How can a small protein cover a surface where greasy side chains lie among charged ones? That was the problem posed by a STAS domain-containing protein from Hymenobacter, whose strands set hydrophobic residues beside acids, and whose helices mixed leucines with arginines.

The target: MTTVFHELLPDSYLIILAPGSDEHSEAALAHRLRCAERSGKPEVWVDCSMLEELSNEAARLLWDSHYQLQEQFARLVLVHVAEPVKKVLLAQHLGPTPRIVPTLLDAARQAPATLRAEARARLLVHH

The starting minibinder, 63 residues long: MDEEDLEFIKLLLKSQKSLAKGMGKKKAEKILKKRFKDYFKGSSEEIKKEFEKLVEEFIEEIQ

Here is the predicted structure of the unmutated complex.
Amino acid sequence: MTTVFHELLPDSYLIILAPGSDEHSEAALAHRLRCAERSGKPEVWVDCSMLEELSNEAARLLWDSHYQLQEQFARLVLVHVAEPVKKVLLAQHLGPTPRIVPTLLDAARQAPATLRAEARARLLVHH
Amino acid sequence: MDEEDLEFIKLLLKSQKSLAKGMGKKKAEKILKKRFKDYFKGSSEEIKKEFEKLVEEFIEEIQ
């Protein structure tokens, strides 16, 4: 069970996963991934830094979103994936894995240069 | 760490509004300081203290 937070960045849809208290549904994650897929953002970043474990169902949803985003010429990036979570993810599929990076800053550094430039410009305009 | 990286980290901090509202201010402050700790490995203690102050200010501005 996974609690889900989200934020819109200039060229990415940020999803933040946290441990949930409800035991048997990943419906919130499924909904949020669908929203991210429909957003038109070229990147979907999933921050796993608060997770020590991942359900098989959540892992399936992440893989399904990974494949769907590839068809849209977008990509799923997983951020700060602990070893137990990584093992669950890798156990489910043999295909090319989503990109895994240590931090959100690494995700931004590996994105097209325009993503970082737009993020900086947005901060200047916003304030 | 250069100026562009620091500005992006400030953007990332401001992007934590839904997490901060969902967890409550005190818990969110602790979690944000912990989650971003690795971003500043190798940075001076002055930069680390500045970031912790930015987290505190961000939490105070919520709502």

All structures and binding outcomes here were computed, and none was measured. Each mutant was made from, and compared with, the best design so far, which we will call the reference. Mutations are always in the binder.

## Mutant 1

We begin in the binder's first helix, with E4Y/S15H. Glu4 had formed a salt bridge with target Arg120, and Ser15 had rested against target Glu7. Where these mutations were made, predicted affinity slipped. No reliable complex emerged, though a lost charge pair or crowding at position 15 could have been responsible.

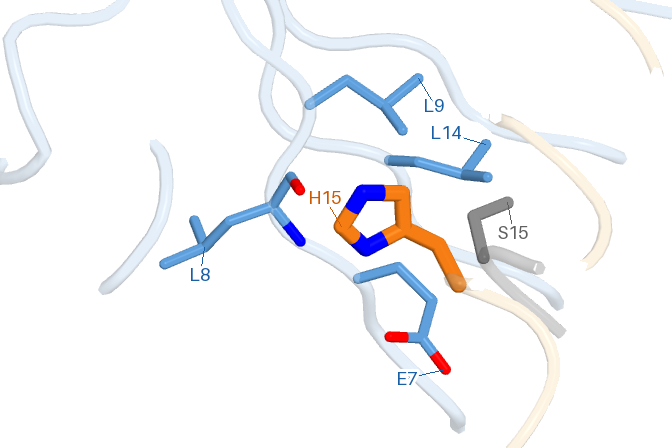
S15H beside target Glu7, Leu8, Leu9 and Leu14, with the old side chain gray, the new one orange and target residues blue. Dashes in these pictures mark polar contacts in a single prediction; only those that persist from model to model count as bonds in the text.

## Mutant 2

Before E7V/K17N/I31W, binder Glu7 grazed target Leu123, Lys17's backbone hydrogen-bonded to target Glu7, and Ile31, in the second helix, met target Met50. According to the model, the trio likely diminished binding. Its placement was uncertain; tryptophan may have been too bulky there.

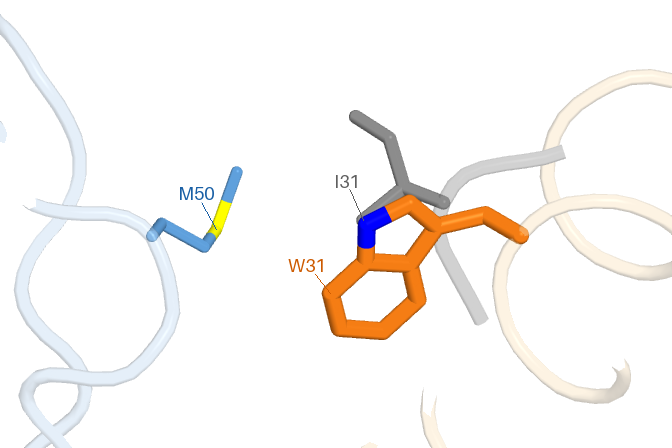
I31W beside target Met50.

## Mutant 3

F8N/L11Q/R35F altered both helices. Phe8 had nestled among target Trp45, Leu105, Ala108 and Ala119, Leu11 had brushed target Leu9, and Arg35 had paired with target Asp47. The variant showed greatly reduced predicted binding. It docked unconvincingly, plausibly because it surrendered both hydrophobic burial and a salt bridge.

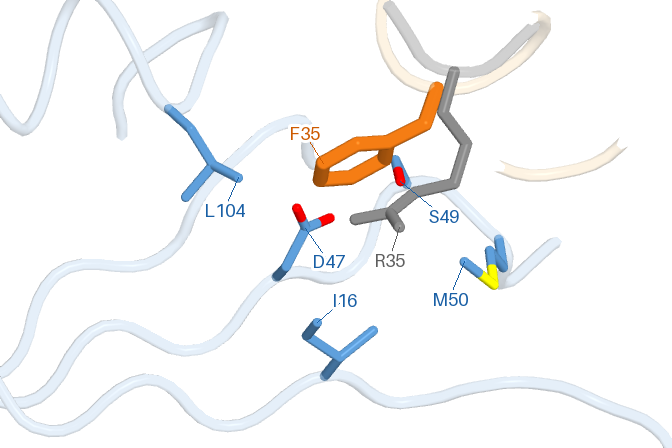
R35F among target Ile16, Asp47, Ser49, Met50 and Leu104.

## Mutant 4

Y39L replaced a second-helix tyrosine that lay against target Thr103, Leu104 and Leu105 and hydrogen-bonded to Leu104's backbone. With this mutation alone, modelled affinity fell. No dependable structure resulted, but leucine's side chain cannot hydrogen-bond, suggesting that a polar group mattered here.

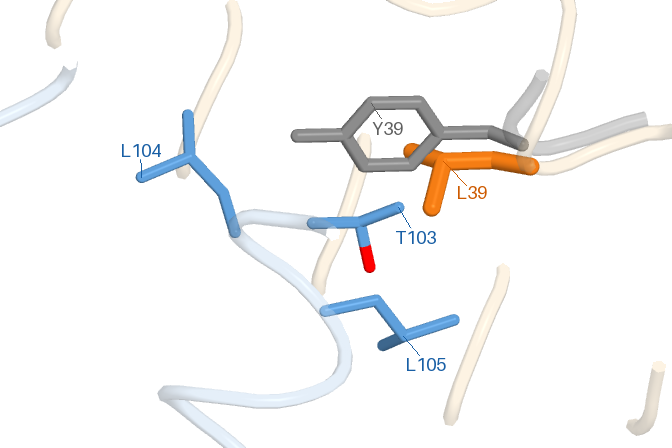
Y39L beside target Thr103, Leu104 and Leu105.

## Mutant 5

E4Q/L11W removed Glu4's charge, opposite target Arg120, and enlarged Leu11, which scarcely reached target Leu9. From what the model said, the pair likely left binding about the same. Gln4 still touched that arginine, while Trp11 covered target Leu9 and Pro10. Added packing may have offset the lost salt bridge, although other contacts changed too. The starting design remained the reference.

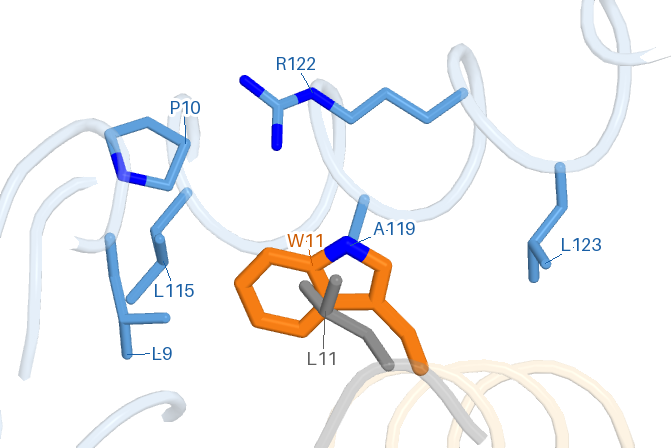
L11W among target Leu9, Pro10, Leu115, Ala119, Arg122 and Leu123.

## Mutant 6

E4K/L19E/R35F replaced the partners of target Arg120 and Asp47, along with Leu19, which lay on target Phe5 and Ile16. This variant showed much weaker computed binding. Its position was unresolved; lysine facing arginine, a carboxylate on a greasy patch and an unpaired target aspartate were all plausible costs.

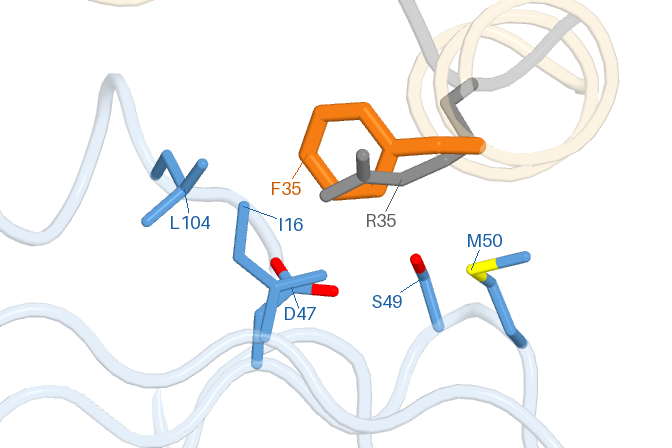
R35F with target Ile16, Asp47, Ser49, Met50 and Leu104.

## Mutant 7

Next came D5E/L11I/S18I. Asp5 had paired with target Arg109 and Arg116, Leu11 had skimmed target Leu9, and Ser18 had hydrogen-bonded to target His6 and Glu7. With these mutations, predicted affinity dropped steeply. The model found no convincing arrangement. Losing serine's hydroxyl, or lengthening the acid, may have spoiled the polar geometry.

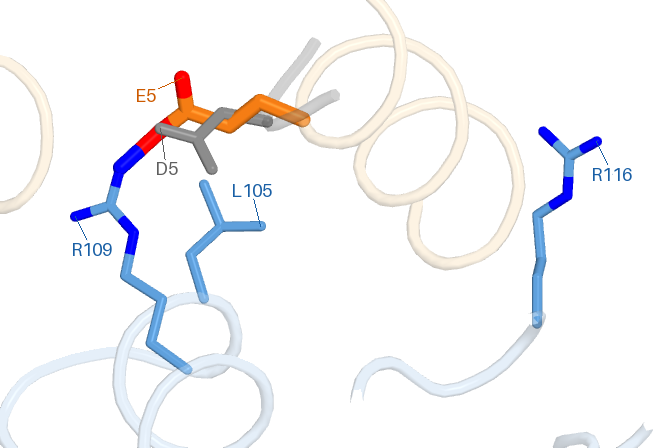
D5E near target Leu105, Arg109 and Arg116.

## Mutant 8

S15Q/K17R/L19V changed residues facing the target's strands: Ser15 and Lys17 at target Glu7, and Leu19 on target Phe5 and Ile16. The calculation suggested that binding likely weakened. Without a trustworthy complex, we can only suspect that glutamine was too long or valine too short.

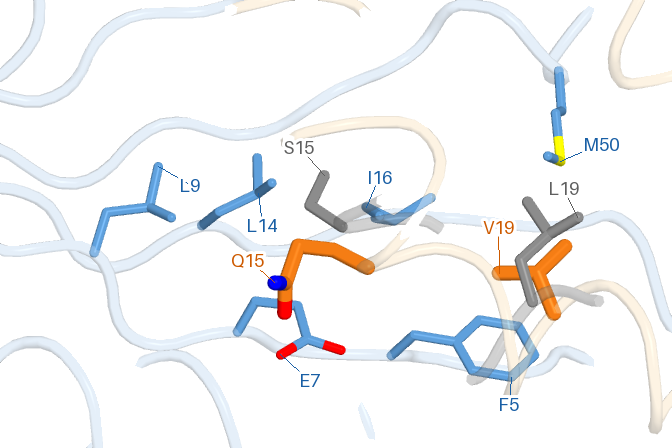
L19V and S15Q against target Phe5, Glu7, Leu9, Leu14, Ile16 and Met50.

## Mutant 9

E4D/L11V/L12M exchanged the residues touching target Arg120, Leu9 (lightly) and Leu104, respectively. The variant showed sharply reduced predicted binding and could not be placed reliably. Each mutation preserved charge or hydrophobicity, so length and shape probably mattered.

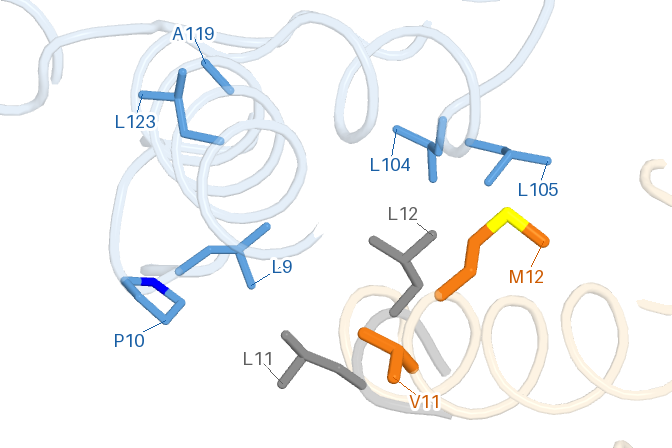
L12M and L11V near target Leu9, Pro10, Leu104, Leu105, Ala119 and Leu123.

## Mutant 10

L11F changed only the leucine that grazed target Leu9. Where it was made, predicted affinity climbed, and this mutant became the reference. Phe11 settled against target Leu9 and Pro10, its ring apparently reaching nonpolar surface that leucine had left uncovered.

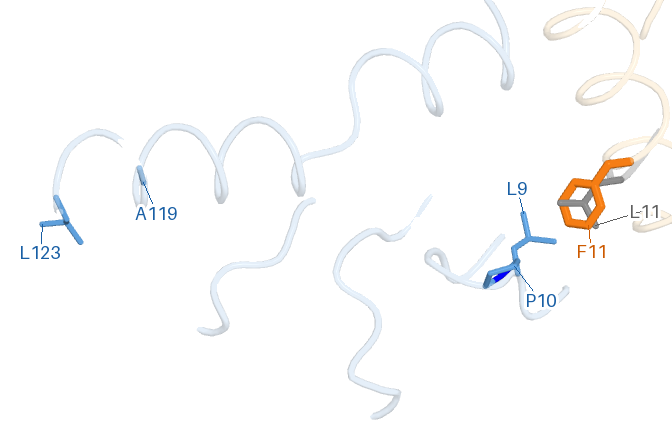
L11F near target Leu9, Pro10, Ala119 and Leu123.

## Mutant 11

R35K/D38K/Y39N reworked the second helix. Arg35 had engaged target Ile16, Asp47, Ser49 and Met50; Asp38 had touched target His80; Tyr39 had covered target Thr103 through Leu105. The variant showed improved predicted binding, and all three mutations were carried forward.

Lys35 kept the salt bridge to target Asp47, Lys38 made only glancing contact, and Asn39 hydrogen-bonded to target Thr103. Unlike the earlier phenylalanine and leucine, Lys35 and Asn39 preserved polar interactions, which may have helped, though no mutation can be credited alone.

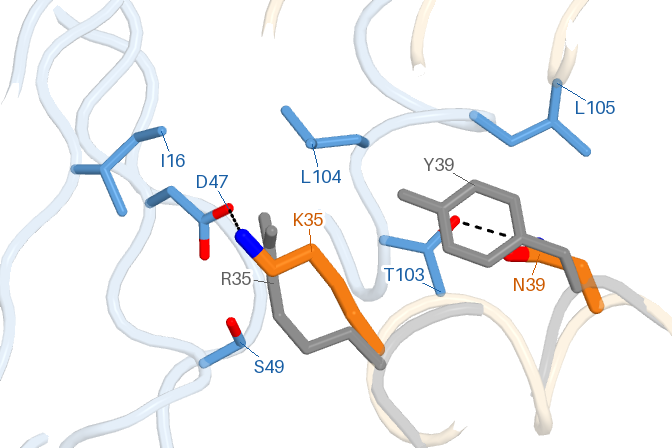
R35K and Y39N near target Ile16, Asp47, Ser49 and Thr103 through Leu105, with the old binder laid onto the new pose.

## Mutant 12

Before K10Y/F11L/K14Q, Lys10 had no lasting partner, Phe11 now lay against target Pro10, Leu115 and Glu118, and Lys14 brushed target Glu7. By the model's account, the mutations likely diminished binding. Tyr10 and Gln14 hydrogen-bonded to target His126 and Arg122, respectively, but the binder shifted, Leu11 retained only target Leu115, and binder Asp5 lost its bridge to target Arg109. Those losses seemingly outweighed the gains.

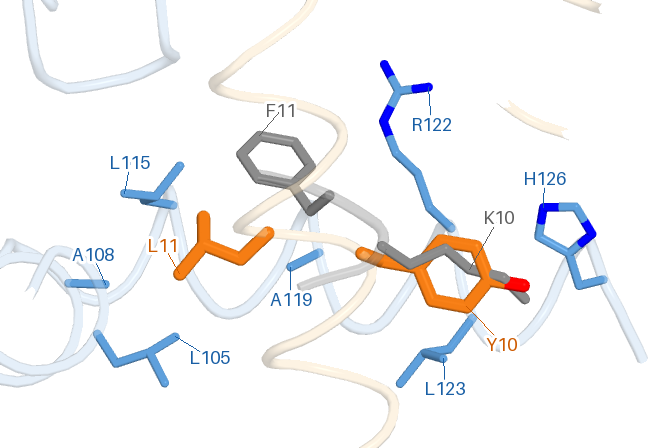
F11L and K10Y among target residues including Leu115, Arg122, Leu123 and His126.

## Mutant 13

F11Q/L12Y replaced that same phenylalanine and its neighbour Leu12, which sat against target Leu104, Leu105 and Ala108. With this pair, computed affinity plunged. No clear binding mode remained; glutamine may have sacrificed nonpolar packing while tyrosine crowded the target helix.

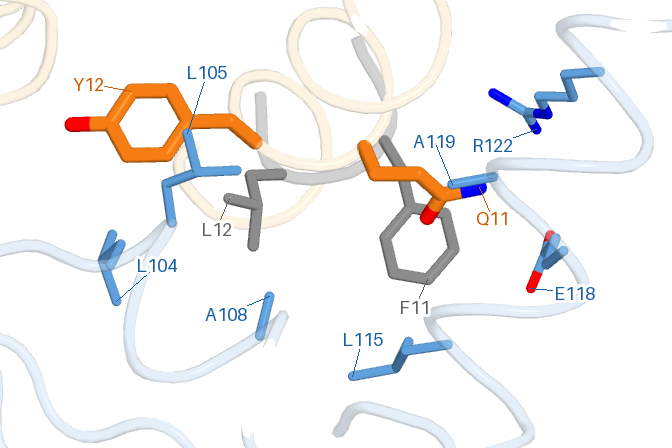
L12Y and F11Q laid onto the earlier design's pose, near target residues including Leu104, Leu105, Ala108, Leu115 and Glu118.

## Mutant 14

G24P/I59V changed a loop glycine and a third-helix isoleucine, neither consistently touching the target. The model indicated that the pair likely enhanced binding, making it the new reference. Neither new residue engaged the target, and contacts elsewhere came and went without explaining the result. Proline might have stiffened the loop.

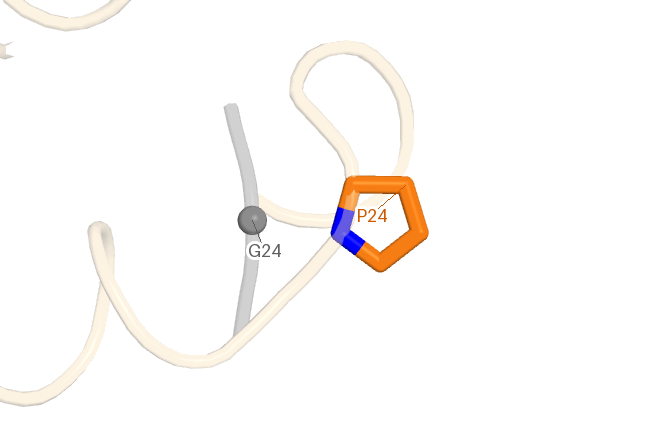
G24P, with no target residue close enough to draw.

## Mutant 15

In S15T/K17R/Q63N, the original Ser15 skimmed target Glu7, Leu9, Leu14 and Ile16, Lys17 grazed target Glu7, and terminal Gln63 had no regular partner. The variant showed far poorer predicted binding. Thr15 pressed against target Glu7 and Leu9, while binder Phe11, Ser18 and Leu19 lost interactions with target Pro10, His6 and Ile16, respectively. Arg17 and Asn63 held no contacts. Perhaps threonine's extra methyl wedged the helix away.

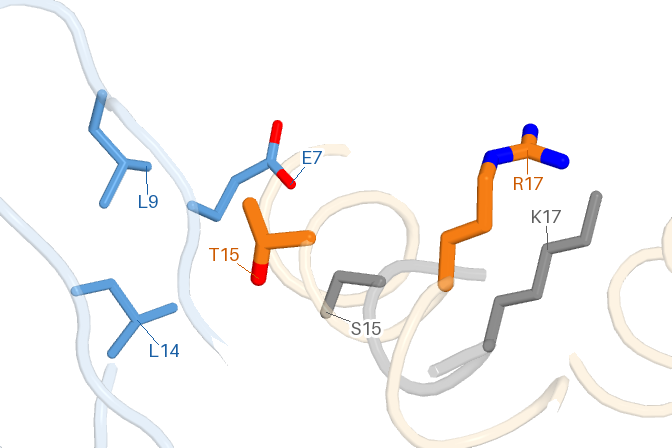
S15T and K17R near target Glu7, Leu9 and Leu14.

## Mutant 16

D2S/F8M/K17R replaced the unengaged Asp2, Phe8 on target Leu105 and Ala108, and Lys17 at the edge of target Glu7. Where these mutations were made, predicted affinity rose, and all were kept. Met8 retained phenylalanine's partners and added target Leu115, Arg116 and Ala119, while Ser2 and Arg17 gained nothing. Flexible methionine may have fitted better between the target's helices, though it was never tested alone.

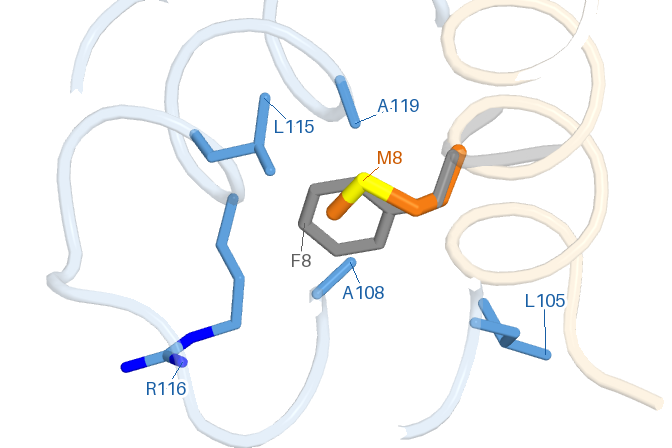
F8M among target Leu105, Ala108, Leu115, Arg116 and Ala119, with the old binder laid onto the new pose.

## What the predictions favored

That last mutant was the best overall, carrying D2S/F8M/L11F/K17R/G24P/R35K/D38K/Y39N/I59V. It was predicted to bind far better than the start, with a confidently modelled interface.

Its sequence: MSEEDLEMIKFLLKSQRSLAKGMPKKKAEKILKKKFKKNFKGSSEEIKKEFEKLVEEFVEEIQ

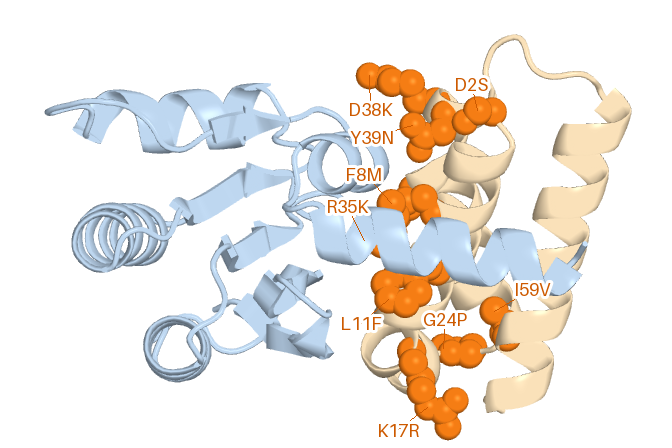
The final complex, with the target pale blue, the binder pale orange and side chains differing from the start as orange spheres.

The predictions favored a hydrophobic face on the binder's first helix: flexible Met8 against the target's helices, aromatic Phe11 by target Leu9 and Pro10, Leu12 on target Leu104 and Leu105, and Leu19 on target Phe5, Ile16 and Met50. Binder Ile31 helped cover that methionine. Only Phe11's benefit was isolated by a single mutation.

Around this face, they favored matched polar groups: acids at binder positions 4 and 5 for target Arg120 and Arg109, Ser18 for target His6 and Glu7, a positive charge at 35 for target Asp47, and a hydrogen-bonding side chain at 39 near target Thr103.

They disfavored leucine at binder position 39. More tentatively, since those mutations came in groups, they argued against anything larger than serine at 15, bulky aromatics at 12, 31 or 35, and shortening or charging the leucine at 19.